Target, the exodeoxyribonuclease 7 small subunit from Carnobacteriaceae: MMTKQEKSFEESLQALEVIVKQLEQGDVPLEDALNKFKEGIEISAHCNEILVKAEETVSKMMIKDSEKGE

Starting design, a 79-residue minibinder: GEEEEEEERRKRLKKVAKRIKKKWEGLPSEEALEEQEEQVEEAAGSGESEALIKILRLKRRLQRTRRRFVRVLARIISQ

Folding the sequences together gives this model.
Amino acid sequence: MMTKQEKSFEESLQALEVIVKQLEQGDVPLEDALNKFKEGIEISAHCNEILVKAEETVSKMMIKDSEKGE
Amino acid sequence: GEEEEEEERRKRLKKVAKRIKKKWEGLPSEEALEEQEEQVEEAAGSGESEALIKILRLKRRLQRTRRRFVRVLARIISQ
Repeated sequence: MMTKQEKSFEESLQALEVIVKQLEQGDVPLEDALNKFKEGIEISAHCNEILVKAEETVSKMMIKDSEKGE
Repeated sequence: GEEEEEEERRKRLKKVAKRIKKKWEGLPSEEALEEQEEQVEEAAGSGESEALIKILRLKRRLQRTRRRFVRVLARIISQ
């Protein structure tokens, strides 16, 4: 069963994949391409934010690194 | 005219490309993420490890899609 964060990530990633697919098809006027690239940047940032927060949560739950060997 | 408007749009597109390059240049490659996943799998022993593996797989999917995004952007700019 997917978590709420995984579902949100999946939805955002699918939106980004749609944008990429549309751009790859090659008949996009330059102004429309500009808008799609701007949207893609925003979606990618949202995806990344979800993953960073998830990674931080998991890292905090793991056993502390007693060696401090970062 | 129209040609000047198109040139301005192309100029804006190049600015977008510079932003993307700057934002994404520090992110790990698909290969680096695959290697991290393998290391976590070898050290496995907890549910947190399984959650981290899942996160790394999602990161790899995102990075693969970003690479396609950059590729198509470069193609359009070069037109």

The site was a largely helical, hydrophobic target surface, including Phe9, Leu16, Val20, Phe37 and Leu51, bordered by glutamates. Binder helix 3 ran along it, while helix 1 covered target residues from Leu30 to Ile41. All structures and outcomes were computed rather than measured, and real binding may differ. Each mutant carried binder replacements made on the best design so far, the incumbent.

## Mutant 1

In p.Gln36Met + p.Leu52His + p.Leu58Asp, the original Gln36 had no stable contact, Leu52 grazed target Glu55, Val58 and Met62, and Leu58 lay against target Phe9 and Leu51. The predicted verdict on this variant was detrimental. His52 rested on target Val58, and Asp58 kept the leucine's partners but neared the like-charged target Glu10. Binder Arg9 also lost its packing, so no single cause could be assigned.

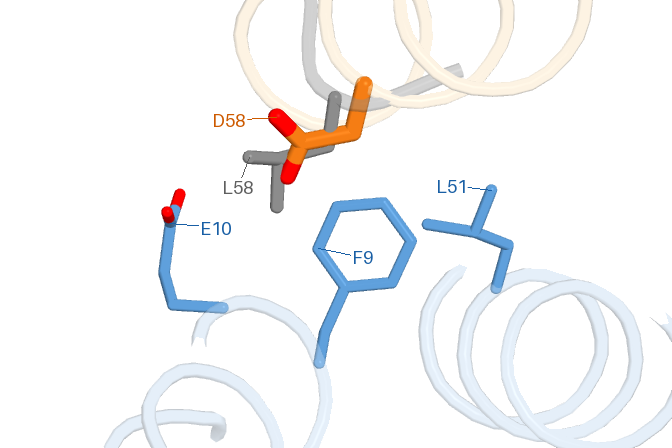
The p.Leu58Asp site with target Phe9, Glu10 and Leu51 (old side chain gray, new orange, target residues blue). In every panel, a dashed line is a polar contact in that particular model; only those that persist from model to model count as bonds in the text.

## Mutant 2

Before p.Ser49Asn + p.Leu73Tyr + p.Arg75Asn, Ser49 skimmed target Met62, Leu73 touched target Phe37, and Arg75 hydrogen-bonded to the target backbone at Leu23 and Glu24. Applied to this binder, the set was predicted to harm binding. Tyr73 stayed on target Phe37, but neither asparagine held a contact. Asn75 was probably too short to reach the backbone.

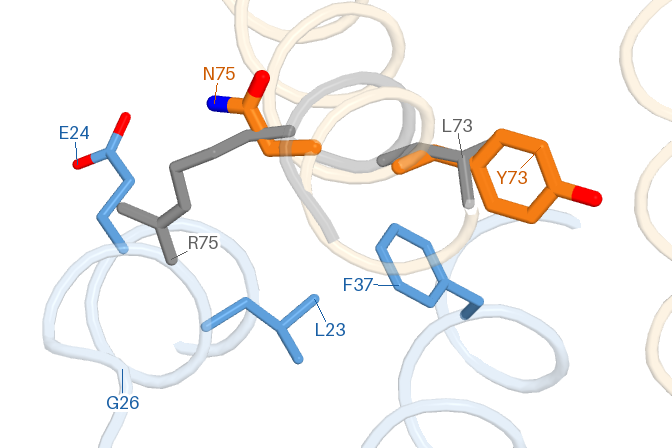
The p.Leu73Tyr + p.Arg75Asn sites with target Leu23, Glu24 and Phe37.

## Mutant 3

The pair p.Leu58Val + p.Phe69Val altered the leucine on target Phe9 and Leu51 and the ring on target Leu16, Val20, Phe37 and Gly40. With both in place, the modelled binder fell far below the incumbent. No reliable binding arrangement emerged. Valine's short reach and low helix propensity may have contributed at either position.

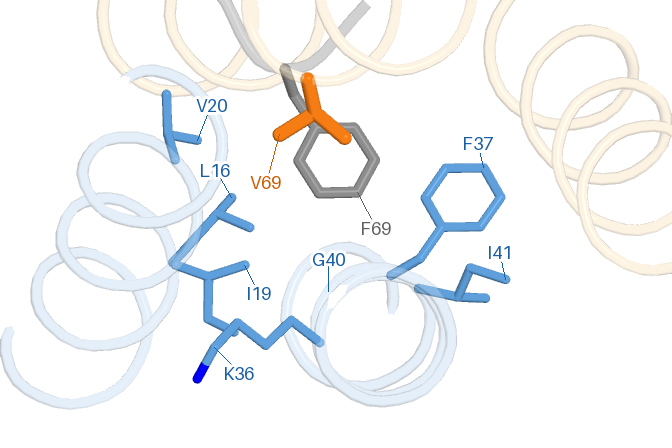
The p.Phe69Val site with target Leu16, Val20, Phe37 and Gly40.

## Mutant 4

In p.Glu48Ala + p.Phe69Tyr, the same ring was replaced along with a glutamate lying on target Met61 and Met62. This amounted to a predicted loss for binding. Ala48 retained only target Met61. Tyr69 exchanged target Leu16 for Leu23 and hydrogen-bonded to the target backbone at Lys36 and Phe37. These bonds apparently did not offset the altered packing.

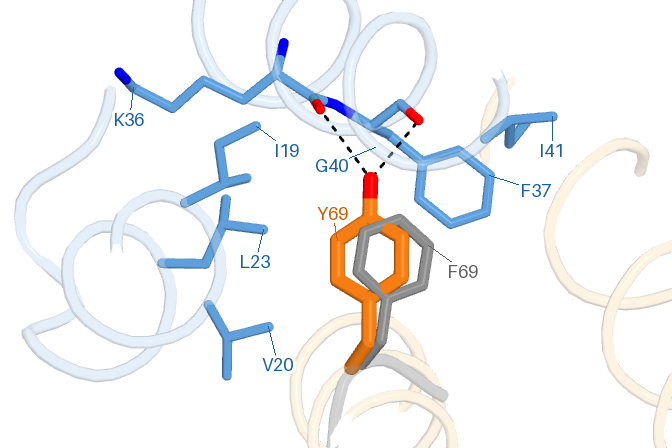
The p.Phe69Tyr site with target Leu23, Lys36 and Phe37.

## Mutant 5

The pair p.Leu52Arg + p.Phe69Gln changed a leucine loosely touching the target around Val58 and the ring between target Leu16 and Phe37. Predicted affinity was lower than the incumbent's. Arg52 only brushed target Val58. Gln69 hydrogen-bonded to the backbone of target Gly40 but left Phe37, suggesting that an amide suited this nonpolar patch poorly.

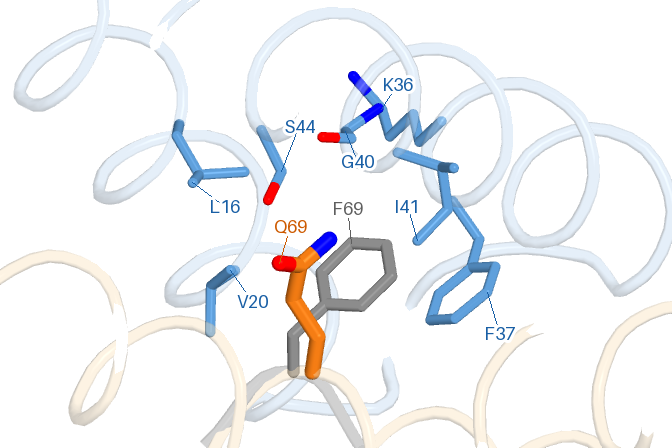
The p.Phe69Gln site with target Leu16, Val20, Phe37 and Gly40.

## Mutant 6

Before p.Lys23Val + p.Phe69Met + p.Val72His, Lys23 had no lasting contact, Phe69 occupied its nonpolar patch, and Val72 met target Leu23, Glu24 and Phe37. The computed verdict was detrimental. Val23 stayed off the target and Met69 preserved the ring's partners. His72 hydrogen-bonded to target Glu24 but gave up Leu23 and Phe37, possibly a poor exchange.

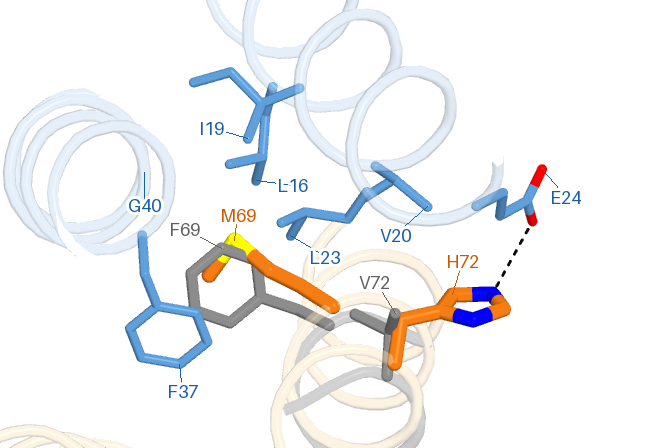
The p.Phe69Met + p.Val72His sites with target Val20, Leu23, Glu24 and Phe37.

## Mutant 7

The set p.Leu58Arg + p.Thr65Ala + p.Phe69Glu replaced the leucine on target Phe9 and Leu51, the threonine on target Leu13 and Leu16, and the ring beside target Phe37. It was predicted to be detrimental to binding. Arg58 added a salt bridge to target Glu6, but Ala65 kept only target Leu16 and Glu69 only target Phe37. Thinner packing and a charge among nonpolar residues were plausible costs.

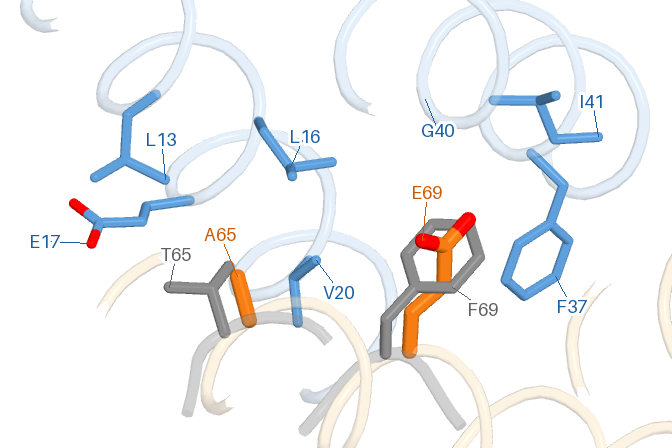
The p.Thr65Ala + p.Phe69Glu sites with target Leu13, Leu16 and Phe37.

## Mutant 8

In p.Trp24Leu + p.Arg66Ser, both original residues met target Ser44, the tryptophan lightly and the arginine through a hydrogen bond. With this pair, the binder was predicted to underperform the incumbent by a wide margin. Leu24 held no contact, and Ser66 merely grazed target Ser44. Long side chains seemed useful at one or both positions.

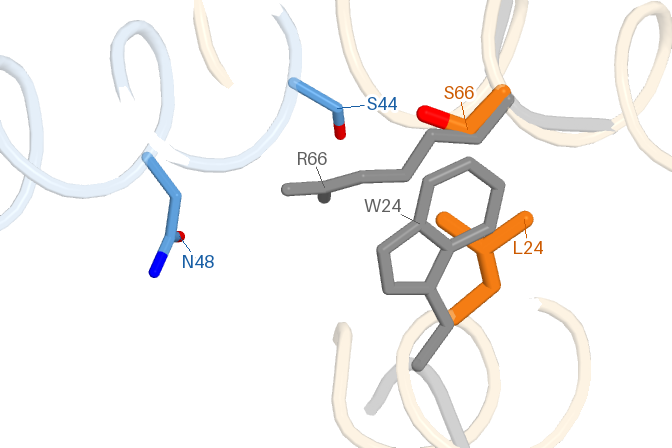
The p.Trp24Leu + p.Arg66Ser sites with target Ser44 and Asn48.

## Mutant 9

Before p.Glu48Leu + p.Leu58His, Glu48 lay on target Met61 and Met62, and Leu58 on target Phe9 and Leu51. The prediction was essentially a non-event for binding, and the incumbent stayed. Both new residues kept these partners, suggesting that the positions tolerated varied chemistry, although opposing effects could have cancelled.

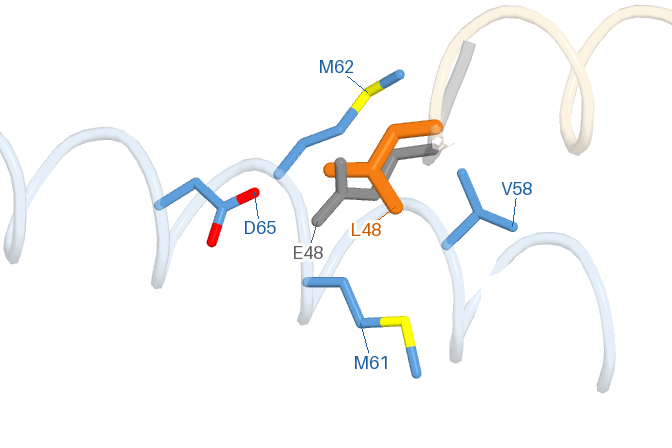
The p.Glu48Leu site with target Val58, Met61 and Met62.

## Mutant 10

The pair p.Phe69Leu + p.Val72Ala shrank two side chains that shared target Phe37. Expected affinity fell below the incumbent's. Leu69 lost target Leu16, while Ala72 and binder Ile76 both lost target Phe37. Trimming these neighbours together may have loosened the packing in this background.

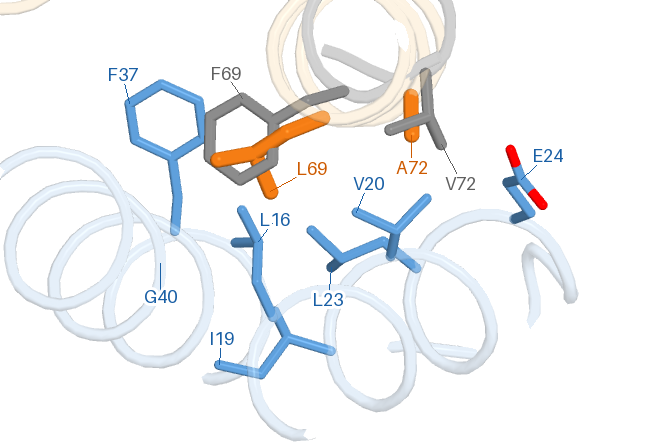
The p.Phe69Leu + p.Val72Ala sites with target Leu16, Leu23 and Phe37.

## Mutant 11

Before p.Lys59Arg + p.Leu62Ile, Lys59 touched target Leu51 and formed a salt bridge with target Glu55, while Leu62 met target Phe9, Cys47 and Asn48. The modelled verdict was detrimental. Arg59 reproduced the lysine's contacts, Ile62 traded target Asn48 for Leu13, and binder Arg9 lost its packing. Isoleucine's branching near the backbone may have disturbed the fit.

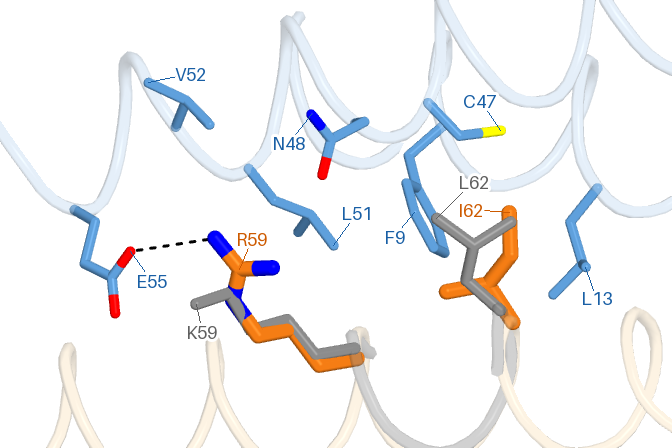
The p.Lys59Arg + p.Leu62Ile sites with target Phe9, Cys47, Leu51 and Glu55.

## Mutant 12

In p.Leu13His + p.Lys59Arg + p.Leu73Ala, both original leucines touched target Phe37, binder Leu13 also met target Leu34, and Lys59 paired with target Glu55. The set was predicted to be strongly detrimental to binding. Arg59 added a hydrogen bond to target Asn48, and Ala73 still reached target Phe37, but His13 moved from that ring toward target Leu30. Reduced hydrophobic bulk around the ring was a likely cost.

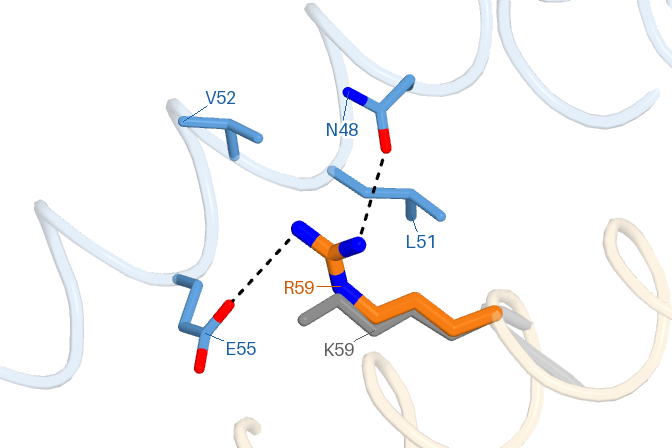
The p.Lys59Arg site with target Asn48, Leu51 and Glu55.

## Mutant 13

The pair p.Leu58Asp + p.Phe69Leu changed the leucine on target Phe9 and Leu51 and the ring on target Leu16, Val20, Phe37 and Gly40. With both in place, the modelled binder outperformed the incumbent, and both were carried forward.

Asp58 kept its predecessor's partners despite the nearby target Glu10, and Leu69 retained target Val20 and Phe37. On binder helix 1, Val16 and Ala17 gained target Phe37, and Arg10 gained target Leu30. The smaller residue at 69 may have let that helix settle closer. Each replacement had already appeared in a losing mutant, however, so the benefit seemed to depend on the combination.

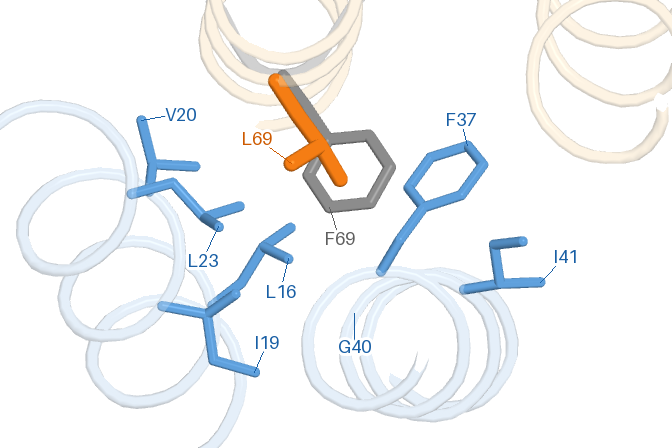
The p.Phe69Leu site with target Leu16, Val20 and Phe37.

## Mutant 14

Before p.Ala17Asp + p.Ile20Leu + p.Arg68Glu, Ala17 and Ile20 touched target Phe37, Ile20 also met target Ile41, and Arg68 lay on target Val20 while pairing with target Glu24. The result read as a large predicted loss for binding. Binder positions 16, 17 and 20 all left target Phe37, and Glu68 lacked the salt bridge. Uncovering the ring and reversing a charge beside a target glutamate probably both contributed.

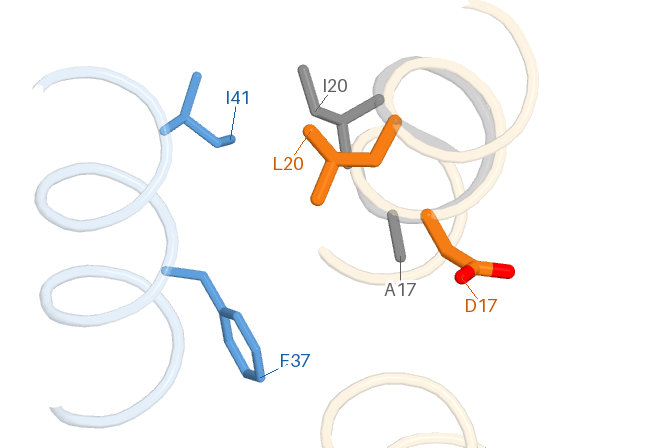
The p.Ala17Asp + p.Ile20Leu sites with target Phe37 and Ile41.

## Mutant 15

The set p.Leu13Ala + p.Leu62Phe + p.Arg75His replaced residues contacting, respectively, target Leu34 and Phe37, target Cys47 and Asn48, and the target backbone at Leu23 and Glu24. Predicted affinity was far below the incumbent's. Phe62 broadened its contacts, but His75 held none, and binder positions 13, 16 and 17 lost target Phe37. The added bulk apparently could not compensate for these losses and may have promoted them.

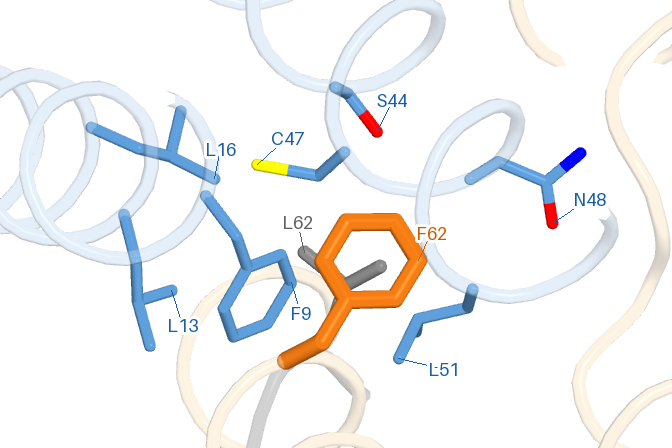
The p.Leu62Phe site with target Leu16, Ser44, Cys47, Asn48 and Leu51.

## Mutant 16

Before p.Arg9Leu + p.Lys59Arg + p.Val72Ala, Arg9 and Lys59 formed salt bridges with target Glu31 and Glu55, respectively, and Val72 touched target Leu23 and Glu24. The predicted verdict was beneficial, and all three were kept.

Leu9 gave up the salt bridge but lay against target Leu30 and Glu31. Arg59 kept its bridge and added a hydrogen bond to target Asn48, while Ala72 retained the valine's partners. The new packing and hydrogen bond may have helped, but neither was isolated, and Arg59 and Ala72 had both occurred in losing mutants.

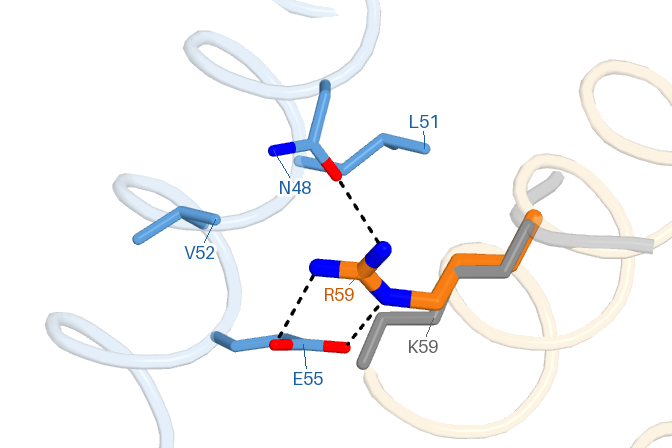
The p.Lys59Arg site with target Asn48, Leu51, Val52 and Glu55.

## Resulting design and target preferences

The best design overall was mutant 16: GEEEEEEELRKRLKKVAKRIKKKWEGLPSEEALEEQEEQVEEAAGSGESEALIKILRDRRRLQRTRRRLVRALARIISQ

It carried p.Arg9Leu + p.Leu58Asp + p.Lys59Arg + p.Phe69Leu + p.Val72Ala and was predicted to be far better than the start, with a confidently modelled interface.

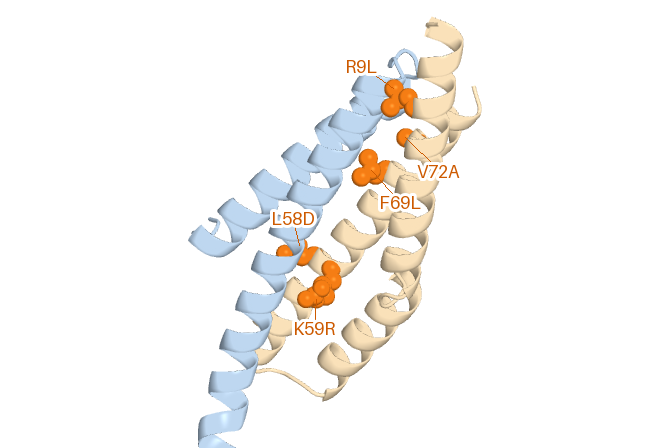
The final complex, with the target pale blue, the binder pale orange and side chains differing from the start as orange spheres.

Because every mutant combined replacements, preferences at single positions remained inferences. The predictions favored nonpolar cover over target Leu30, Leu34, Phe37 and Ile41, supplied by binder Leu9, Leu13, Val16, Ile20, Trp24, Leu69 and Leu73, with binder Leu62 against target Cys47. Around this core they favored long, positive hydrogen-bond donors: binder Arg59 for target Asn48 and Glu55, Arg66 for target Ser44, and Arg68 and Arg75 for the side chain and backbone of target Glu24.

Binder positions 48 and 58 accepted varied chemistry, and Leu69 and Ala72 succeeded only in certain combinations. The predictions disfavored sets that placed polar or charged groups against target Phe37, shortened binder Arg66 or Arg75, reversed the charge at binder position 68, or put isoleucine or phenylalanine at 62.